Side-chain swaps in a minibinder against a putative tagatose 6-phosphate kinase

The binder covers an exposed strand of the target, a partly hydrophobic helix face beside it, and a patch near the start of the target chain. The target is a putative tagatose 6-phosphate kinase from bacteria, and the binder has 75 residues. All structures and effects on binding described here are computed by a model, not measured in a laboratory.

Target sequence: MKTLIARHKAGEHIGICSVCSAHPLVIEAALAFDRNSTRKVLIEATSNQVNQFGGYTGMTPADFREFVFTIADKVGFARERIILGGDHLGPNCWQQENANAAMEKSVELVKAYVRAGFSKIHLDASMSCAGDPYR

Starting binder: RLHITILLDRDEGEAYIFIDDDDDDDDDDDDDEIFAPFDITSGELDVASSSKNPKDTEALQSLIHKALVAFLLNQ

Predicted complex (target, then binder):
Amino acid sequence: MKTLIARHKAGEHIGICSVCSAHPLVIEAALAFDRNSTRKVLIEATSNQVNQFGGYTGMTPADFREFVFTIADKVGFARERIILGGDHLGPNCWQQENANAAMEKSVELVKAYVRAGFSKIHLDASMSCAGDPYR
Amino acid sequence: RLHITILLDRDEGEAYIFIDDDDDDDDDDDDDEIFAPFDITSGELDVASSSKNPKDTEALQSLIHKALVAFLLNQ
């Protein structure tokens, strides 16, 4: 397969709108902005906003998907044009726990995002956990 | 800072994995770093060459594996 898929799908060269927010007015504005185009829109949540325990929004990834889709219906944006993404998924959300516990929760986090139909999974495991003597 | 992006294509049953380690690279040729479609049955992602932190490498491999398994089970 040609290796250009990443450049095309990343949107860096095509101008796909990307929004990382759990705020309904921000999501609504992003979808409404592109409503009359043929472009897809990427809507992302972070693990602090949305995780298997609800995050500070109280939404699991499945809840967030339904939340975004409800907004899309309200503004007349076709659901199939929405790409859902998880941003900064990894142990950082549980950095006060030891590395094993944080990692176990990170595995469940990623599984919950994938099971909810999220298509972009951005992993970040570069934070320090308790018991890690190097950075 | 090792950055991994997985793009899941449910219509085609494919997963694409992109690795970017911007801590070791002053130049902008990382937009040429593309992995072919990942074959989960034979796939071993070699992230060790991209990172100086072995614990981060192990963590990322585990998360990638779990994401791909969840994707296949949700097919």

At the outset, binder Ile4, Ile6 and Leu8, in the first strand, form backbone hydrogen bonds with target Leu123, Ile121 and Ser119, respectively. The binder helix sets Ala59, Leu63, Lys66 and Ala70 against the target helix, from Met103 to Val114. Each variant changes binder residues in the running best, initially the starting design, and is compared with it.

1. What happens on swapping leucine 2 to serine and leucine 63 to alanine?

Prediction: The pair is predicted to be neutral and is not kept. Binder Leu2 only grazes target Leu123, whereas Leu63 nestles among target Met103, Ser106, Val107 and Leu123. Alanine would fill less of that hollow, and the variant cannot be placed reliably, so the tie is weak evidence that Leu63 is dispensable.

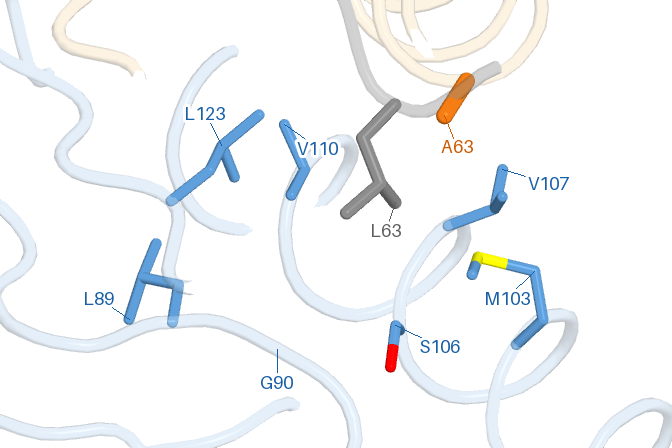
Leucine 63 (gray) to alanine (orange), with target residues in blue, including Met103, Val107 and Leu123. In every panel, a dashed line is a polar contact in that particular model; the text goes by what most predictions agree on, which may be fewer bonds.

2. How does the binder respond to isoleucine 4 to valine and arginine 10 to glycine?

Prediction: Predicted affinity is higher, and both swaps are kept. Binder Val4 preserves the backbone pairing and packing with target Leu123. In the loop, Gly10 gives up arginine's contact with target Gly117 and its hydrogen bond to the backbone of target Val114, which now bonds to binder Asn74. The helix may be settling more closely, but neither swap can be credited alone.

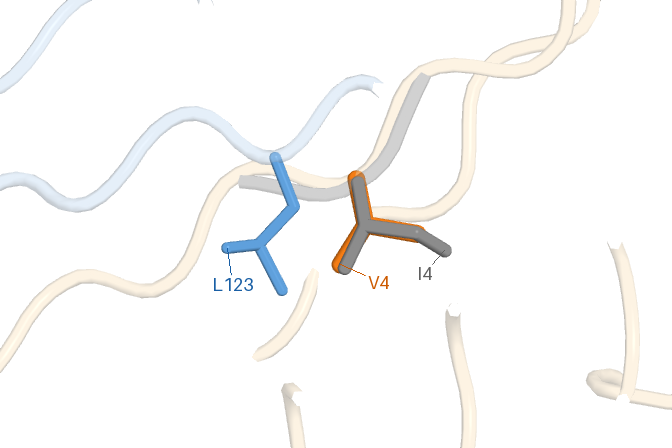
Isoleucine 4 to valine, beside target Leu123.

3. What about tyrosine 16 to lysine, aspartate 56 to tryptophan and asparagine 74 to tryptophan?

Prediction: The modelled interface deteriorates, so the running best stands. Beforehand, binder Tyr16 in the second strand rests against target Lys2 and Ile5, while loop residue Asp56 and helix residue Asn74 hydrogen-bond to the target backbone at Met127 and Val114. Afterwards, no dependable binding arrangement emerges. Replacing small polar groups with bulky rings may contribute, as may putting a positive charge near target Lys2.

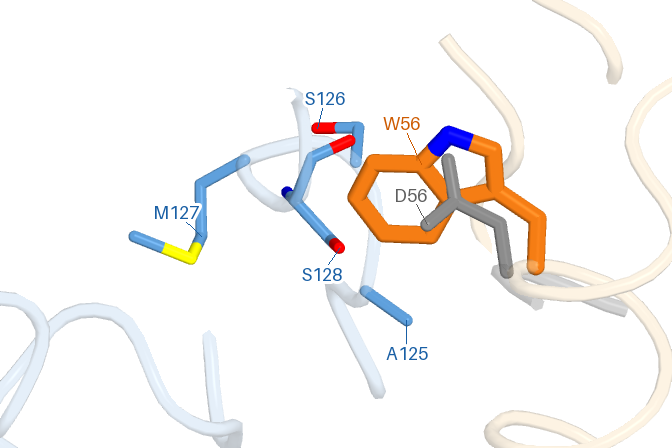
Aspartate 56 to tryptophan, near target Ser126, Met127 and Ser128.

4. What follows from histidine 3 to threonine and lysine 66 to alanine?

Prediction: This pair is predicted to be beneficial and joins the running best. Binder position 3 trades a hydrogen bond with target His122 for packing against target Asp124. Position 66 moves its contact from target Val107 to Lys111, and binder Leu63 now reaches target Val110. Threonine suits strands, and alanine removes a positive charge near a target lysine, so either could help.

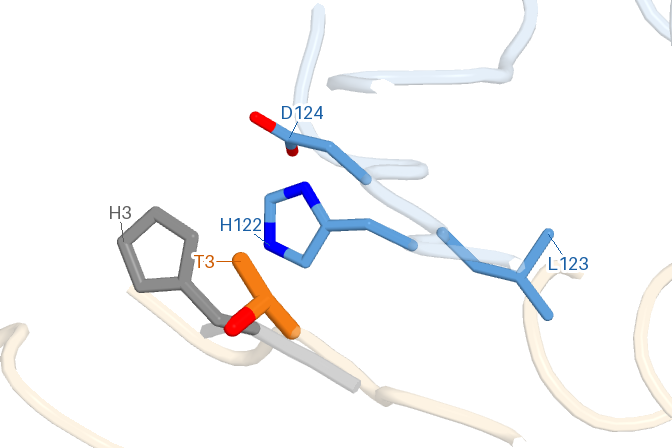
Histidine 3 to threonine, alongside target His122, Leu123 and Asp124.

5. How do leucine 8 to phenylalanine and alanine 70 to glycine fare?

Prediction: Predicted affinity is lower, and neither is kept. Binder Phe8 retains leucine's contacts and adds target Ile121, but Gly70 only brushes target Val114 and Arg115, where alanine sits against target Lys111 and Val114. Other helix contacts shift, with binder Leu63 leaving target Val110 and gaining Ala125. Glycine may loosen the helix, or the larger ring may displace it.

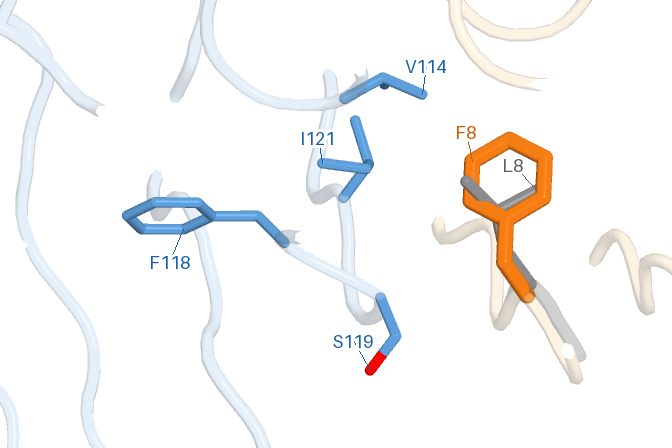
Leucine 8 to phenylalanine, among target Val114, Ser119 and Ile121.

6. What is the effect of arginine 1 to histidine, aspartate 32 to glutamine and alanine 70 to glutamine?

Prediction: The modelled interface improves, and all three carry forward. Binder His1 replaces a salt bridge to target Asp124 with hydrogen bonds to target Asp124 and Ser126. The longer Gln70 extends the helix's packing to target Arg115, while position 32, in the third strand, has no stable contact either way. The gains apparently outweigh the loss of binder Leu7 and Tyr16 contacts with target Ile5, and of binder Glu14's salt bridge to target Lys2.

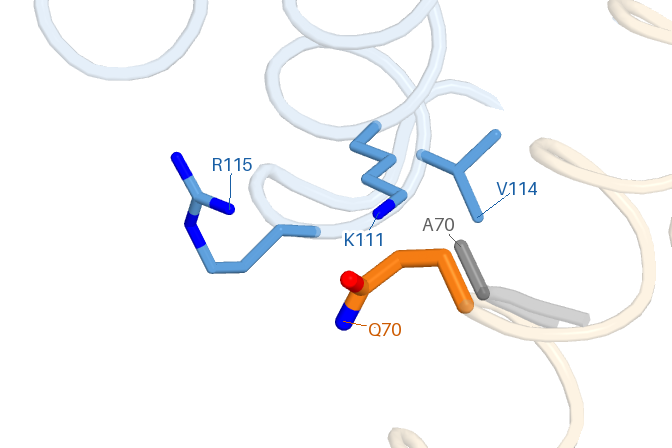
Alanine 70 to glutamine, facing target Lys111, Val114 and Arg115.

7. What comes of leucine 7 to glutamate, aspartate 29 to proline and serine 50 to arginine?

Prediction: Predicted affinity is higher, making this the running best. In the first strand, Leu7 leans on target Lys120, whereas Glu7 lies against target Thr3 and Leu4 and hydrogen-bonds to the backbone of target Leu4 and Ile5. Binder Phe18 also gains target Ile5. A carboxylate suits exposed backbone NH groups, a plausible explanation, although the two loop swaps could help without engaging the target.

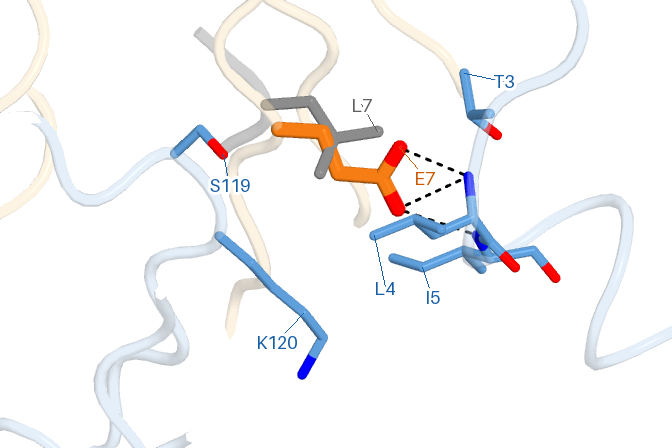
Leucine 7 to glutamate, with target Thr3, Leu4, Ile5 and Lys120.

8. What if the swaps are leucine 8 to glutamate and leucine 60 to serine?

Prediction: They are predicted to be strongly deleterious and are dropped. Binder Leu8 had been covering target Val114 and Ser119, and helix residue Leu60 target Leu123 and Ala125. The variant has no trustworthy placement, probably because charged or polar groups are poor partners for these largely nonpolar patches.

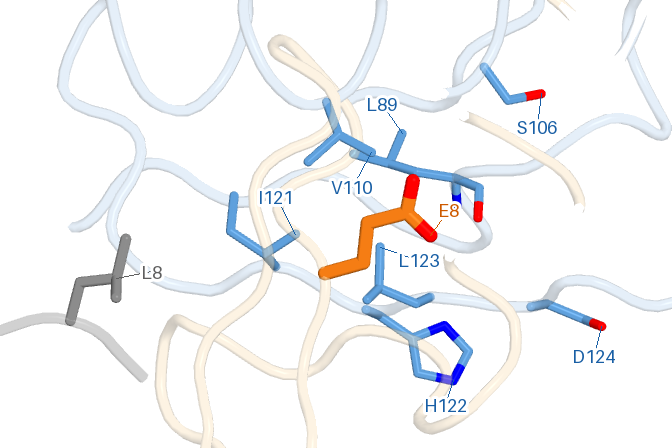
Leucine 8 to glutamate, with the variant laid onto the earlier design's pose and target Val110, Ile121 and Leu123 drawn.

9. Where do threonine 5 to asparagine, leucine 8 to histidine and leucine 63 to phenylalanine lead?

Prediction: The modelled interface deteriorates sharply, and the running best remains. There, binder Thr5 touches target Ile5 and Lys120, Leu8 covers target Val114, and Leu63 fills the hollow between the target's helix and strand. After the swaps, the binder's position is uncertain. Asparagine is less suited to strands, histidine is more polar and phenylalanine is bulkier, and any of these could be responsible.

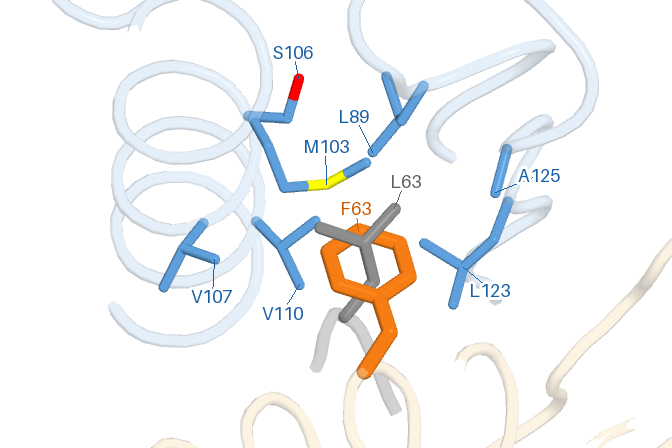
Leucine 63 to phenylalanine, among target Met103, Val107, Val110 and Leu123.

10. How about leucine 8 to glutamine, alanine 59 to glutamate and glutamine 70 to tyrosine?

Prediction: Predicted affinity is far lower, and nothing is kept. The swaps alter binder Leu8 at target Val114, Ala59 at target Met103, and Gln70, which hydrogen-bonds to target Arg115 in the running best. The new contacts cannot be read reliably. Another polar replacement for Leu8 accompanies a large loss, suggesting a need for hydrophobic character there, though other swaps are involved each time.

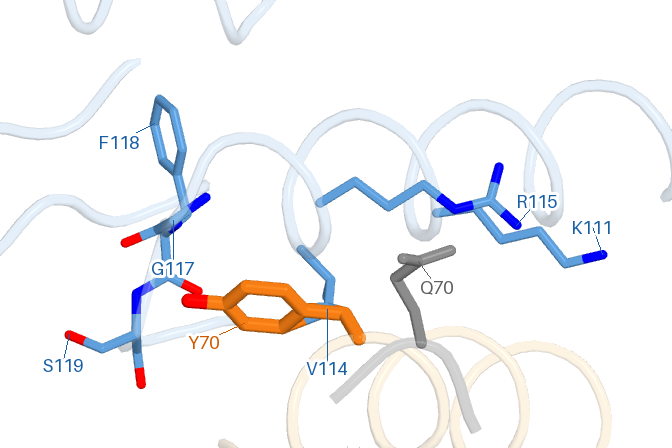
Glutamine 70 to tyrosine, near target Lys111, Val114 and Arg115.

11. What results from phenylalanine 18 to glutamine and glutamine 70 to alanine?

Prediction: Predicted affinity is about unchanged, and the running best stays. In the second strand, Gln18 keeps target Ile5 but loses target Thr3, to which binder Glu7 gains a hydrogen bond. Ala70 keeps target Lys111 and Val114 but loses Arg115, while binder Ala66 gains target Val107. The bond to target Arg115 therefore seems replaceable.

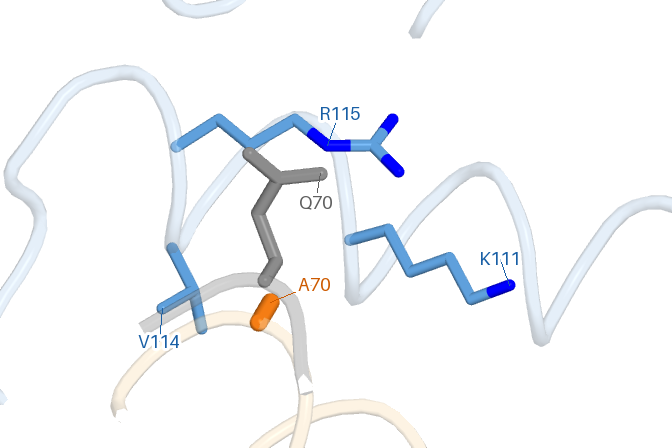
Glutamine 70 to alanine, opposite target Lys111, Val114 and Arg115.

12. What do threonine 5 to leucine and asparagine 74 to threonine do?

Prediction: Together they are predicted to be neutral, and neither is adopted. Binder Leu5 holds on to target Lys120 but not Ile5. The shorter Thr74 loses the hydrogen bond to the backbone of target Val114 and merely skims target Arg115. These outlying contacts appear to matter little here.

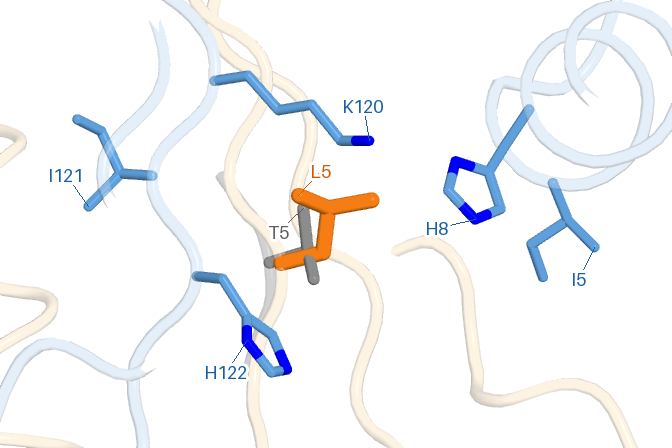
Threonine 5 to leucine, with target Ile5, Lys120 and His122.

13. How does a variant with phenylalanine 18 to methionine, leucine 63 to isoleucine and alanine 66 to leucine compare?

Prediction: Its predicted affinity is much lower, and it is set aside. In the running best, Phe18 meets target Thr3 and Ile5, Leu63 occupies its hollow, and Ala66 abuts target Lys111. The variant finds no convincing fit. Isoleucine branches closer to the backbone and leucine is larger than alanine, so the two helices may be crowded apart, though losing the ring could also count.

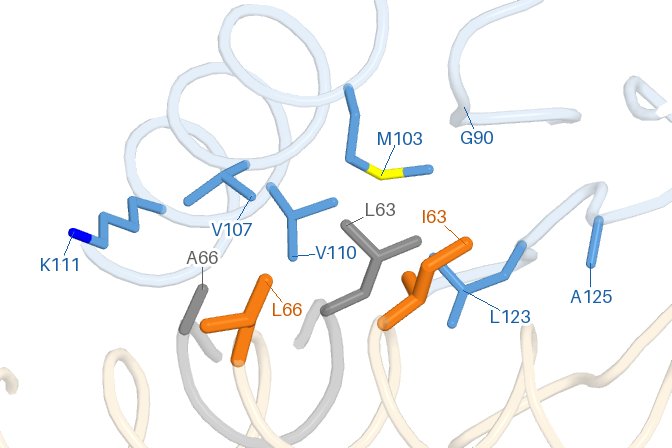
Leucine 63 to isoleucine and alanine 66 to leucine, facing target Met103, Val107, Val110 and Lys111.

14. What happens with glutamate 14 to lysine and aspartate 56 to isoleucine?

Prediction: The pair is predicted to be beneficial and is carried forward. Neither position 14, in the second strand, nor position 56, in a loop, has a lasting target contact just before or after the swaps. The contacts do not explain this result.

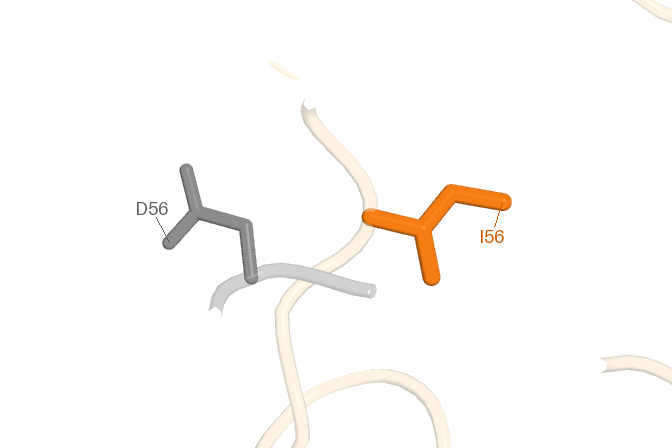
Aspartate 56 to isoleucine, with the old binder laid onto the new pose and no target residue close enough to draw.

15. What is the outcome of isoleucine 34 to proline and alanine 59 to proline?

Prediction: The modelled interface holds roughly level, and the running best is retained. In the third strand, Pro34 loses isoleucine's contact with target Lys9, while Pro59 still meets target Met103, and a few first-strand contacts rearrange. Proline may be tolerated at 59 because it lies near the start of the helix.

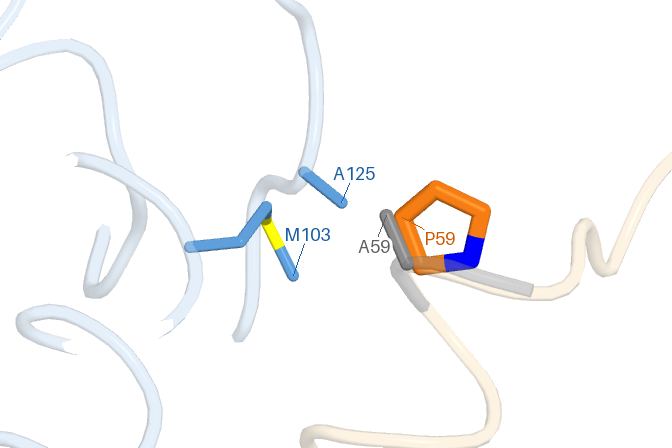
Alanine 59 to proline, beside target Met103 and Ala125.

16. How do isoleucine 34 to asparagine and leucine 63 to tryptophan perform?

Prediction: This combination is predicted to be deleterious and is not kept. Binder Asn34 loses target Lys9, and binder Thr3 loses target His122. Trp63 spreads to target Gly90, Pro91 and Ala125 but gives up Val110. Since losing target Lys9 is tolerated in the previous variant, a poor fit of the large ring is the likelier cause.

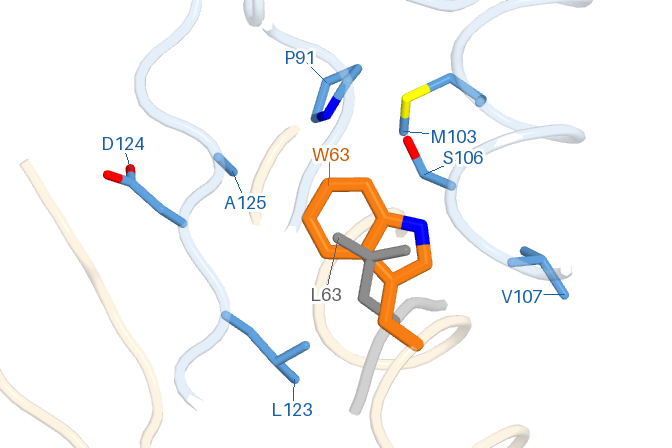
Leucine 63 to tryptophan, among target Pro91, Met103, Val107 and Leu123.

The best design overall is variant 14, which accumulates the swaps of variants 2, 4, 6, 7 and 14. Its predicted affinity is far higher than that of the start, and its interface is modelled with confidence.

Final binder: HLTVTIELDGDEGKAYIFIDDDDDDDDDPDDQEIFAPFDITSGELDVASRSKNPKITEALQSLIHAALVQFLLNQ

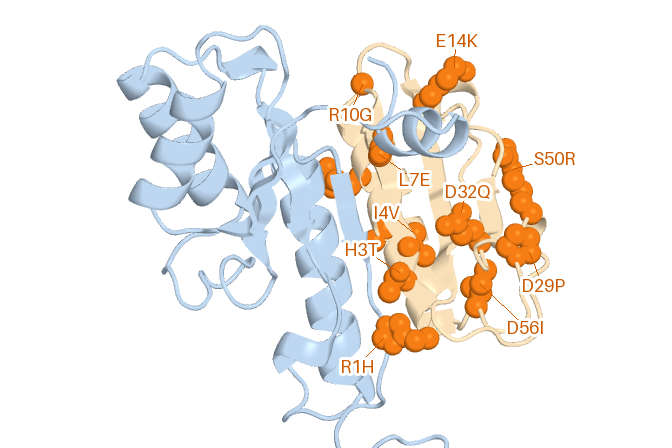
The whole final complex, with the target pale blue, the binder pale orange and side chains that differ from the start as orange spheres.

What does this target want from a binder? The predictions favor a strand whose positions 4, 6 and 8 pair with the backbone of target Leu123, Ile121 and Ser119, with hydrophobic side chains there and leucine at 8. Beside it, they favor a helix with Leu63 in the hollow bounded by target Met103, Val107, Val110 and Leu123, supported by Leu60 and compact residues at 59 and 66.

Around this core, the favored side chains are polar: Glu7 for the backbone of target Leu4 and Ile5, and His1 and Thr3 near target Asp124. Binder positions 5, 34, 70 and 74 allow some latitude. The predictions argue against polar residues at 8 or 60, aromatic rings or isoleucine at 63, bulk at 66 and glycine at 70. Each of these preferences is an inference, since every swap comes in combination with others.